# Mutating a nanobody against a nickel-type superoxide dismutase maturation protease

The target was a nickel-type superoxide dismutase maturation protease from Chloroflexota, possibly a single domain of it.

Target sequence: MLAARVAERVRITGPSMEPVLRDGDRVLVNRLAYLLRRPRPGEVVLARVSTVPGGVTVKRIAAVEGSGHLILLGDNRAQSTDSRHFGAVPPRAVVGRVWYRYWPPQRRGRLPRPAVHAPATAPTRGGTTAGVAAPAGPAIMTVAGAEGPKRE

Starting nanobody, numbered sequentially: QVQLVESGGGLVQAGGSLTLSCVASGRTDTIVEMGWFRQAPGKEREFVAAIVVGIANPNYADSVKGRFTISRDDAKNTVYLQMNSLKPEETAVYYCAAARPVYDYRRPESYKYWGQGTQVTVSS

Structure prediction before any mutation:
């Protein structure tokens, strides 16, 4: 088993990484991102967390503790199950760095950093869903599978 | 283990602007949440704004939304509060606070570390 899997395709489910990642977004996970360097705050990762449904989640690194453990938070704090629930995660739990959204076409590209100076009057669009409260519950990420099943 | 020092307070005319700073020192690797609270004489300490220091995902009290901006300079362990269009009722001692990640970042009880406060006076 020496197959080098550089990238993994993952479909995002749930609201926890809004607005950067939305339900149905498809992203690339670089499984080699942390072989030669440590994860840094601000990076988005796919991580194994046994206590969440499905055993994996996509979250942003909010901090790296002195031990090397990662504090993971969702960008959508109100609708995220993250280190506030399951604590810091060891670096070995990280599957890889989520760095590129390849679907949908109109939002294709590298993941933007969240705004450090987010405007206090962040614009809302008519029919906005940014402030829509989803039922309280864990934000679950669906992993699309290692072999890249036929995509729609 | 963590010390927080506020600065930037002072006297400003209504409608004016002021920027507060909070410098964190000590064992800052344990701190993820930083925020600003204020306390007017005779009132309880109230939430103003909070930020996760590694994520640009700020949160604001409704009363300051659109006028105040919280931000961080990662290189300096410093959090800022830019206050615009200040009102006389915003006269208070402003406190910086810090904690590990918390569910209820709006409650003062969630924060373990506090600064000494800096006075902001908004004259009419």
């Amino acid at each position: 088993m020496l197959a080098a899997r550089v990238a993994e395709r993952v479909r995002i489910t749930g609201p926890s990484m809004e607005p950067v990642l939305r339900d149905g977004d498809r992203v690339l996970v670089n499984r080699l991102a942390y072989l030669l360097r440590r994860p840094r705050p601000g990076e988005v990762v796919l991580a194994r967390v046994s206590t969440v449904p499905g055993g994996v989640t996509v979250k942003r690194i909010a901090a790296v503790e002195g031990s090397g453990h990662l504090i993971l938070l969702g960008d959508n704090r109100a609708q995220s199950t993250d280190s506030r629930h399951f604590g810091a995660v060891p670096p070995r739990a990280v599957v890889g760095r989520v760095w590129y959204r390849y679907w949908p076409p109109q939002r294709r590209g590298r993941l933007p950093r969240p705004a450090v100076h987010a405007p206090a009057t962040a614009p809302t669009r008519g029919g906005t869903t940014a402030g829509v409260a989803a039922p309280a519950g864990p934000a679950i990420m669906t992993v699309a599978g290692a072999e890249g099943p036929k995509r729609e | 283990q963590v010390q927080l020092v506020e600065s930037g307070g002072g006297l400003v005319q209504a409608g004016g602007s002021l920027t507060l700073s909070c410098v964190a020192s000590g064992r800052t690797d344990t701190i993820v949440e930083m925020g600003w609270f204020r306390q007017a004489p005779g009132k309880e300490r109230e939430f103003v704004a909070a930020i996760v220091v590694g994520i640009a995902n700020p949160n604001y009290a409704d009363s300051v939304k659109g006028r105040f901006t919280i931000s961080r300079d990662d290189a300096k362990n410093t959090v800022y509060l830019q206050m615009n269009s200040l009102k006389p009722e915003e006269t208070a001692v402003y406190y910086c606070a810090a904690a590990r990640p918390v569910y209820d970042y709006r409650r003062p009880e969630s924060y373990k570390y506090w600064g000494q406060g800096t006075q902001v006076t908004v004259s009419s």

All structures and effects on binding were computed rather than measured, each outcome reflecting how a predicted interface was judged.

## Round 1: P101L

P101, in the binder's CDR3 loop, rested against target I71. Predicted affinity after P101L was greatly improved, and this variant became the reference, the best design so far and the base for further mutations.

Leucine kept target I71 and also reached S83, while the pose shifted and binder I55 left target R60. The longer hydrophobic side chain probably filled space that proline could not.

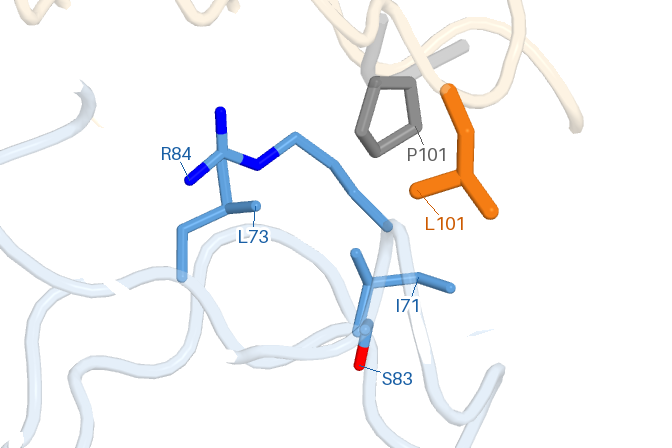
P101L with target I71, L73, S83 and R84; in close-ups, old side chains are gray, new ones orange and target residues blue. Throughout, dashed lines are the polar contacts of just the one model drawn; a bond that most other predictions lack is treated as absent in the text.

## Round 2: V32L

Binder V32, in CDR1, touched target A63 and I71. The predicted outcome of V32L was a large loss of affinity, so valine stayed.

Leucine had the same partners, but the binder moved: its V52 lost target A62, and its L101 traded target S83 for L73. The extra bulk may have displaced neighbors in an already snug site.

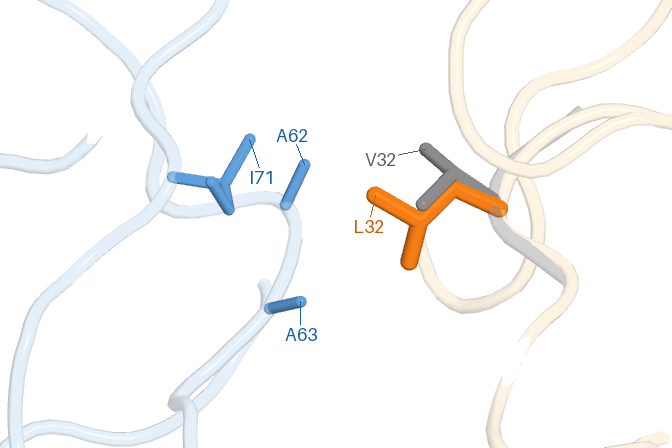
V32L with target A62, A63 and I71, the old binder overlaid on the new pose.

## Round 3: Y105W and R107Y

In CDR3, Y105 lay against target R77, while binder R107 had no lasting target contact. Modelling suggested that Y105W with R107Y left affinity far lower than before, and neither was kept.

W105 still met target R77, and Y107 found no steady partner. The contacts did not explain the loss, and neither mutation could be blamed alone.

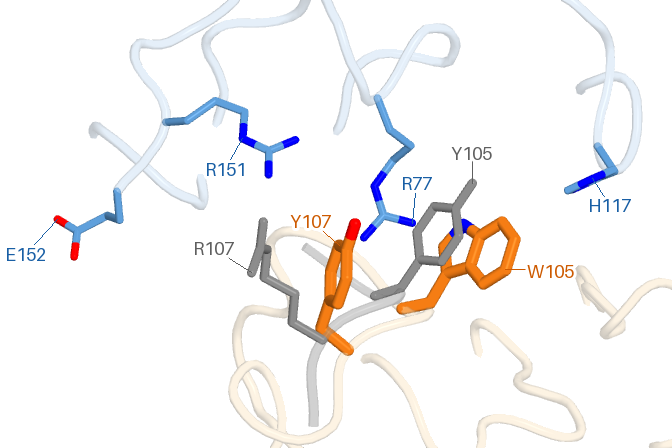
Y105W and R107Y with target R77, H117, R151 and E152.

## Round 4: L101Y and Y103V

Binder L101 touched target I71 and S83; its CDR3 neighbor Y103 made a backbone hydrogen bond to target R84 and leaned on H85. What L101Y with Y103V produced was much weaker predicted binding, and the reference stood.

The variant could not be placed reliably on the target, so its contacts were unknown. Tyrosine may have been too bulky at 101, but its effect was not isolated.

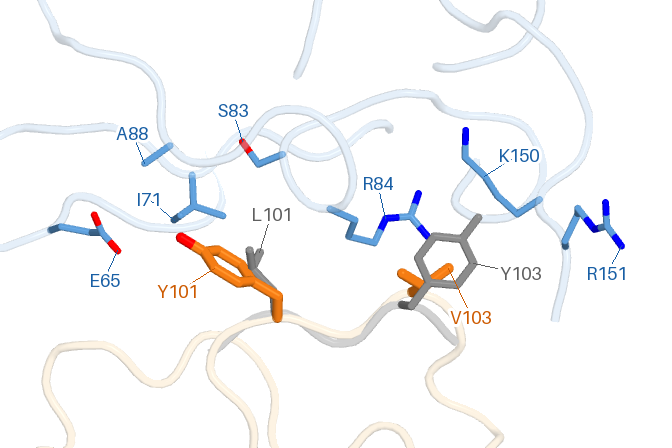
L101Y and Y103V overlaid on the earlier design's pose, with target E65, I71, S83, R84, A88, K150 and R151.

## Round 5: N57D and D104R

N57, in CDR2, sat against target P114, while D104, in CDR3, had no steady target partner. Relative to the reference, predicted binding deteriorated with N57D and D104R, and both were dropped.

D57 still touched target P114, and R104 made no stable contact. The pose shifted, bringing binder I55 to target A62 and binder Y105 to target A78, but CDR3 lost its backbone hydrogen bonds to target R77 and R84. Either charge change could have unsettled those bonds.

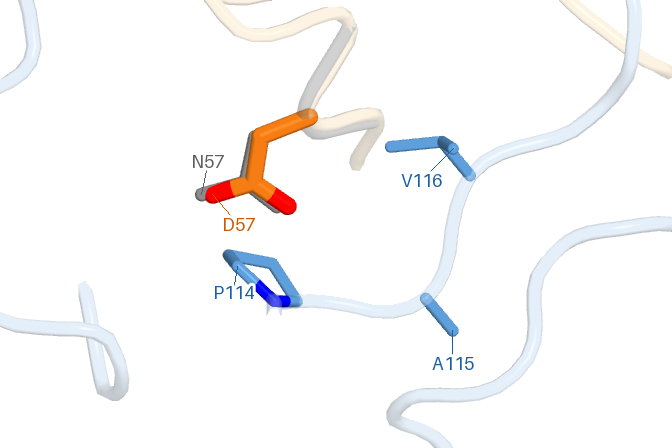
N57D with target P114, A115 and V116, the old binder overlaid on the new pose.

## Round 6: L101M

Binder L101, touching target I71 and S83, became methionine. Predicted affinity after L101M was reduced, so leucine remained.

Methionine contacted target S83 and R84 but gave up I71. Branched leucine probably fitted that hydrophobic surface better than a flexible, unbranched chain did.

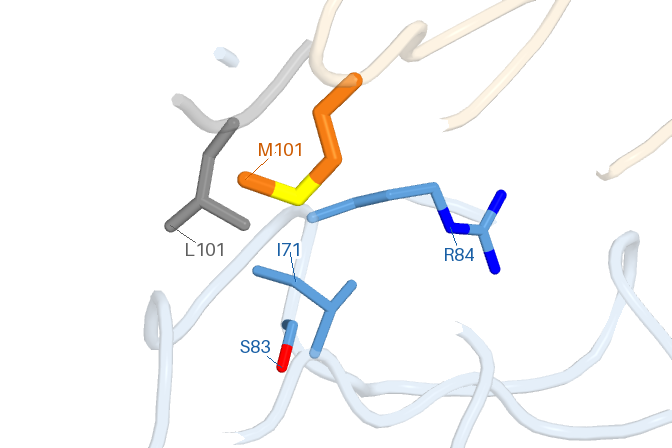
L101M with target I71, S83 and R84.

## Round 7: Y103S and D104Y

Binder Y103 engaged target R84 and H85, whereas binder D104 made no consistent contact. For Y103S with D104Y, the predicted outcome was a large loss of affinity, and the pair was discarded.

S103 only grazed target R84, Y104 found no steady partner, and the shifted pose brought binder I55 onto target A62. Losing the backbone hydrogen bond at 103 may have mattered, though either mutation could have caused that.

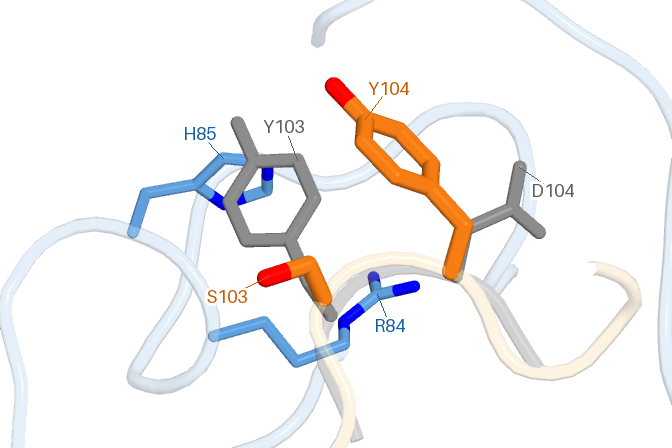
Y103S and D104Y with target R84 and H85, the old binder overlaid on the new pose.

## Round 8: A56G

A56, in CDR2, had no stable target contact in the reference. The model suggested that A56G left affinity lower than before, so the reference was unchanged.

Glycine just brushed target A115, and the pose moved. Removing the methyl group may have loosened the loop, but the contacts offered little explanation.

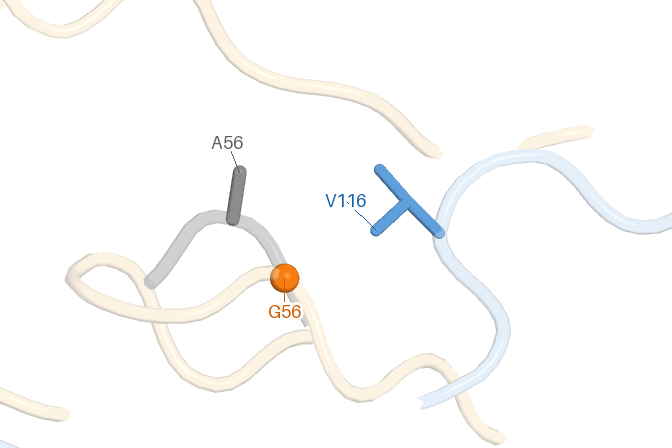
A56G with target V116.

## Round 9: Y103R

Binder Y103, bonded through its backbone to target R84 and resting on H85, became arginine. What Y103R produced was essentially unaltered predicted binding, and tyrosine was retained.

Arginine lost target H85 but kept the backbone bond and added a hydrogen bond to the backbone of target R84; binder I55 also gained target A62. The aromatic ring appeared replaceable while the backbone bond held.

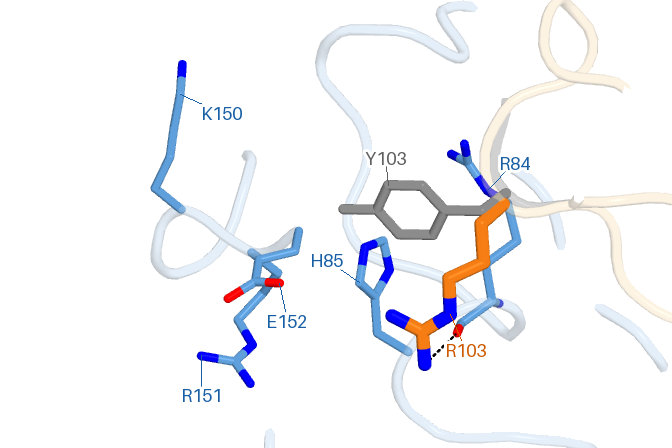
Y103R with target R84, H85, K150, R151 and E152.

## Round 10: V102W

V102, in CDR3, made a backbone hydrogen bond to target R77. Against the reference, modelled binding deteriorated sharply with V102W, which was set aside.

Tryptophan pressed against target L73 and R77, but the hydrogen bond disappeared and the pose changed. The large ring probably pushed the loop out of position.

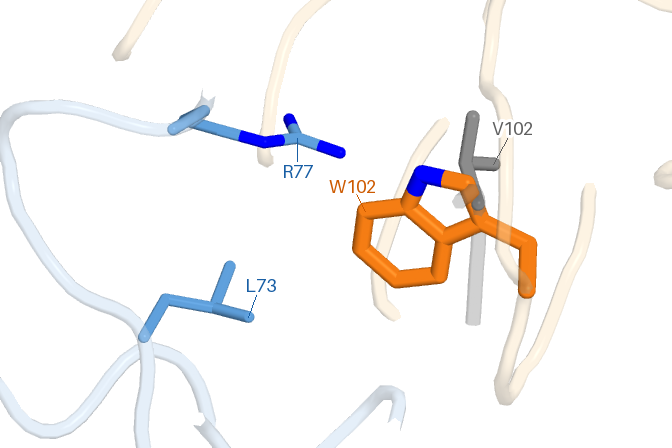
V102W with target L73 and R77.

## Round 11: R100F

R100, in CDR3, formed a salt bridge with target E65. Computed affinity after R100F was greatly reduced, so arginine stayed.

Phenylalanine settled against target I71 in a shifted pose. That hydrophobic contact apparently could not replace the pairing of opposite charges.

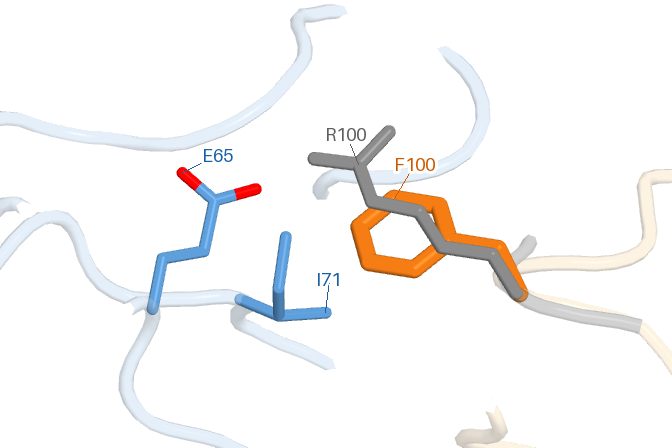
R100F with target E65 and I71, the old binder overlaid on the new pose.

## Round 12: A56G and V102P

Binder A56 lacked a steady partner, and the backbone of binder V102 bonded to target R77. The predicted outcome of A56G with V102P was a gain of affinity, and the double mutant became the reference.

G56 skimmed target A115, and P102 preserved the backbone bond. Binder L101 gained target L73, and binder Y103 gained a hydrogen bond to target H85. Since A56G alone had been unfavorable, proline likely drove the gain, perhaps by stiffening CDR3 in a suitable shape. Whether it needed G56 was untested.

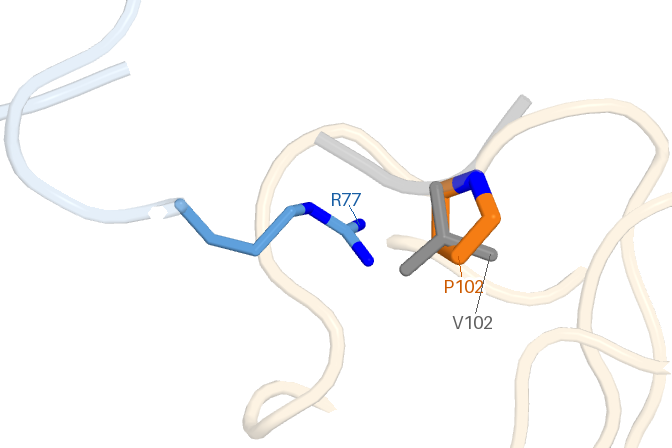
V102P with target R77, the old binder overlaid on the new pose.

## Round 13: N57M

In the new reference, binder N57 made only glancing contact with target P114. Modelling suggested that N57M left affinity higher than before, and it joined the reference.

Methionine packed against target P114, although the pose shifted and binder P102 lost its backbone bond to target R77. A nonpolar chain probably suited the proline ring better than a polar amide did.

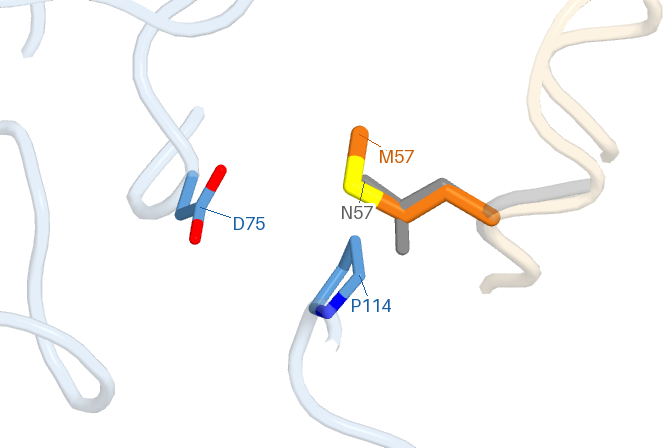
N57M with target D75 and P114, the old binder overlaid on the new pose.

## Round 14: Y103L

Binder Y103 now lay against target R84 and H85, with a backbone hydrogen bond to the former and a hydrogen bond to the latter. What Y103L produced was about the same predicted binding, so the reference kept tyrosine.

Leucine retained only the backbone bond. As with arginine, this suggested that the main chain mattered more here than the ring.

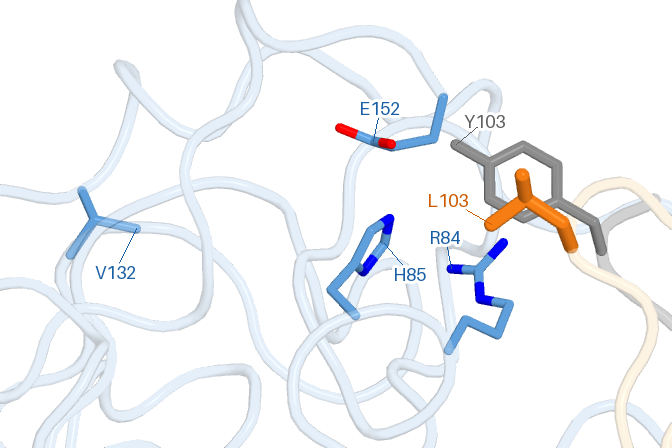
Y103L with target R84, H85, V132 and E152.

## Round 15: L101F

Binder L101 now nestled among target I71, L73, S83 and R84. Relative to the reference, predicted binding deteriorated with L101F, and leucine was kept.

Phenylalanine lost target L73 while holding the others. Binder P58 gained target V116, but binder Y103 lost its hydrogen bond to target H85. The flat ring probably fitted less well, suggesting that shape mattered beyond hydrophobicity.

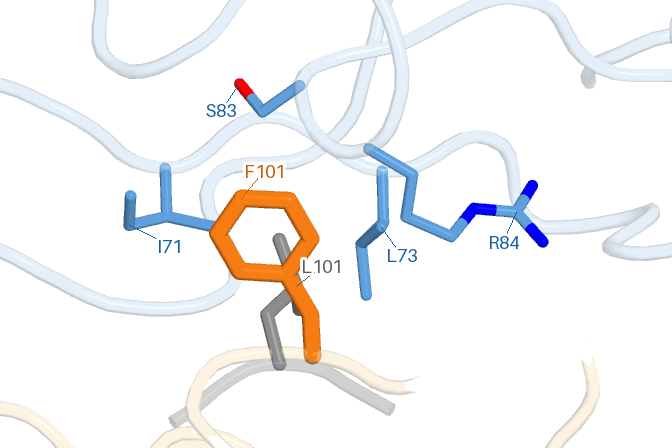
L101F with target I71, L73, S83 and R84.

## The final design: A56G, N57M, P101L and V102P

The best design came from round 13: QVQLVESGGGLVQAGGSLTLSCVASGRTDTIVEMGWFRQAPGKEREFVAAIVVGIGMPNYADSVKGRFTISRDDAKNTVYLQMNSLKPEETAVYYCAAARLPYDYRRPESYKYWGQGTQVTVSS

Its interface was confidently modelled, and its predicted binding was far better than that of the starting nanobody.

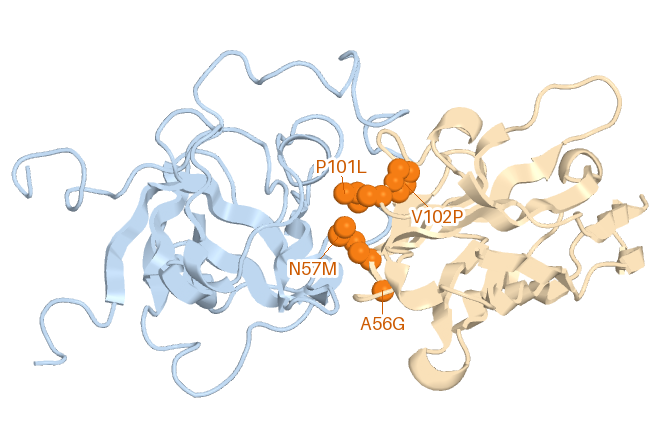
The final complex, with the target pale blue, the binder pale orange and side chains that differ from the start as orange spheres.

## What this target wanted from a binder

The predictions favored an interface centered on CDR3: positively charged R100 opposite target E65, and leucine at 101 against target I71, L73, S83 and R84. At binder 102 they favored compact proline, tested only alongside G56. Binder 103 accepted tyrosine, arginine or leucine, each preserving the backbone bond to target R84.

In CDR2, they favored nonpolar methionine at 57 against target P114. Binder V32, V52, I55 and Y105 supplied further packing, and binder E33 formed a salt bridge with target R77, although positions 33, 52 and 55 were never varied.

The predictions argued against extra bulk at binder 32 or 102, trading the charge at 100 for a ring, and proline, methionine or phenylalanine at 101. They also disfavored A56G alone and the paired mutations involving binder 103, 104, 105 or 107, where individual effects remained unresolved.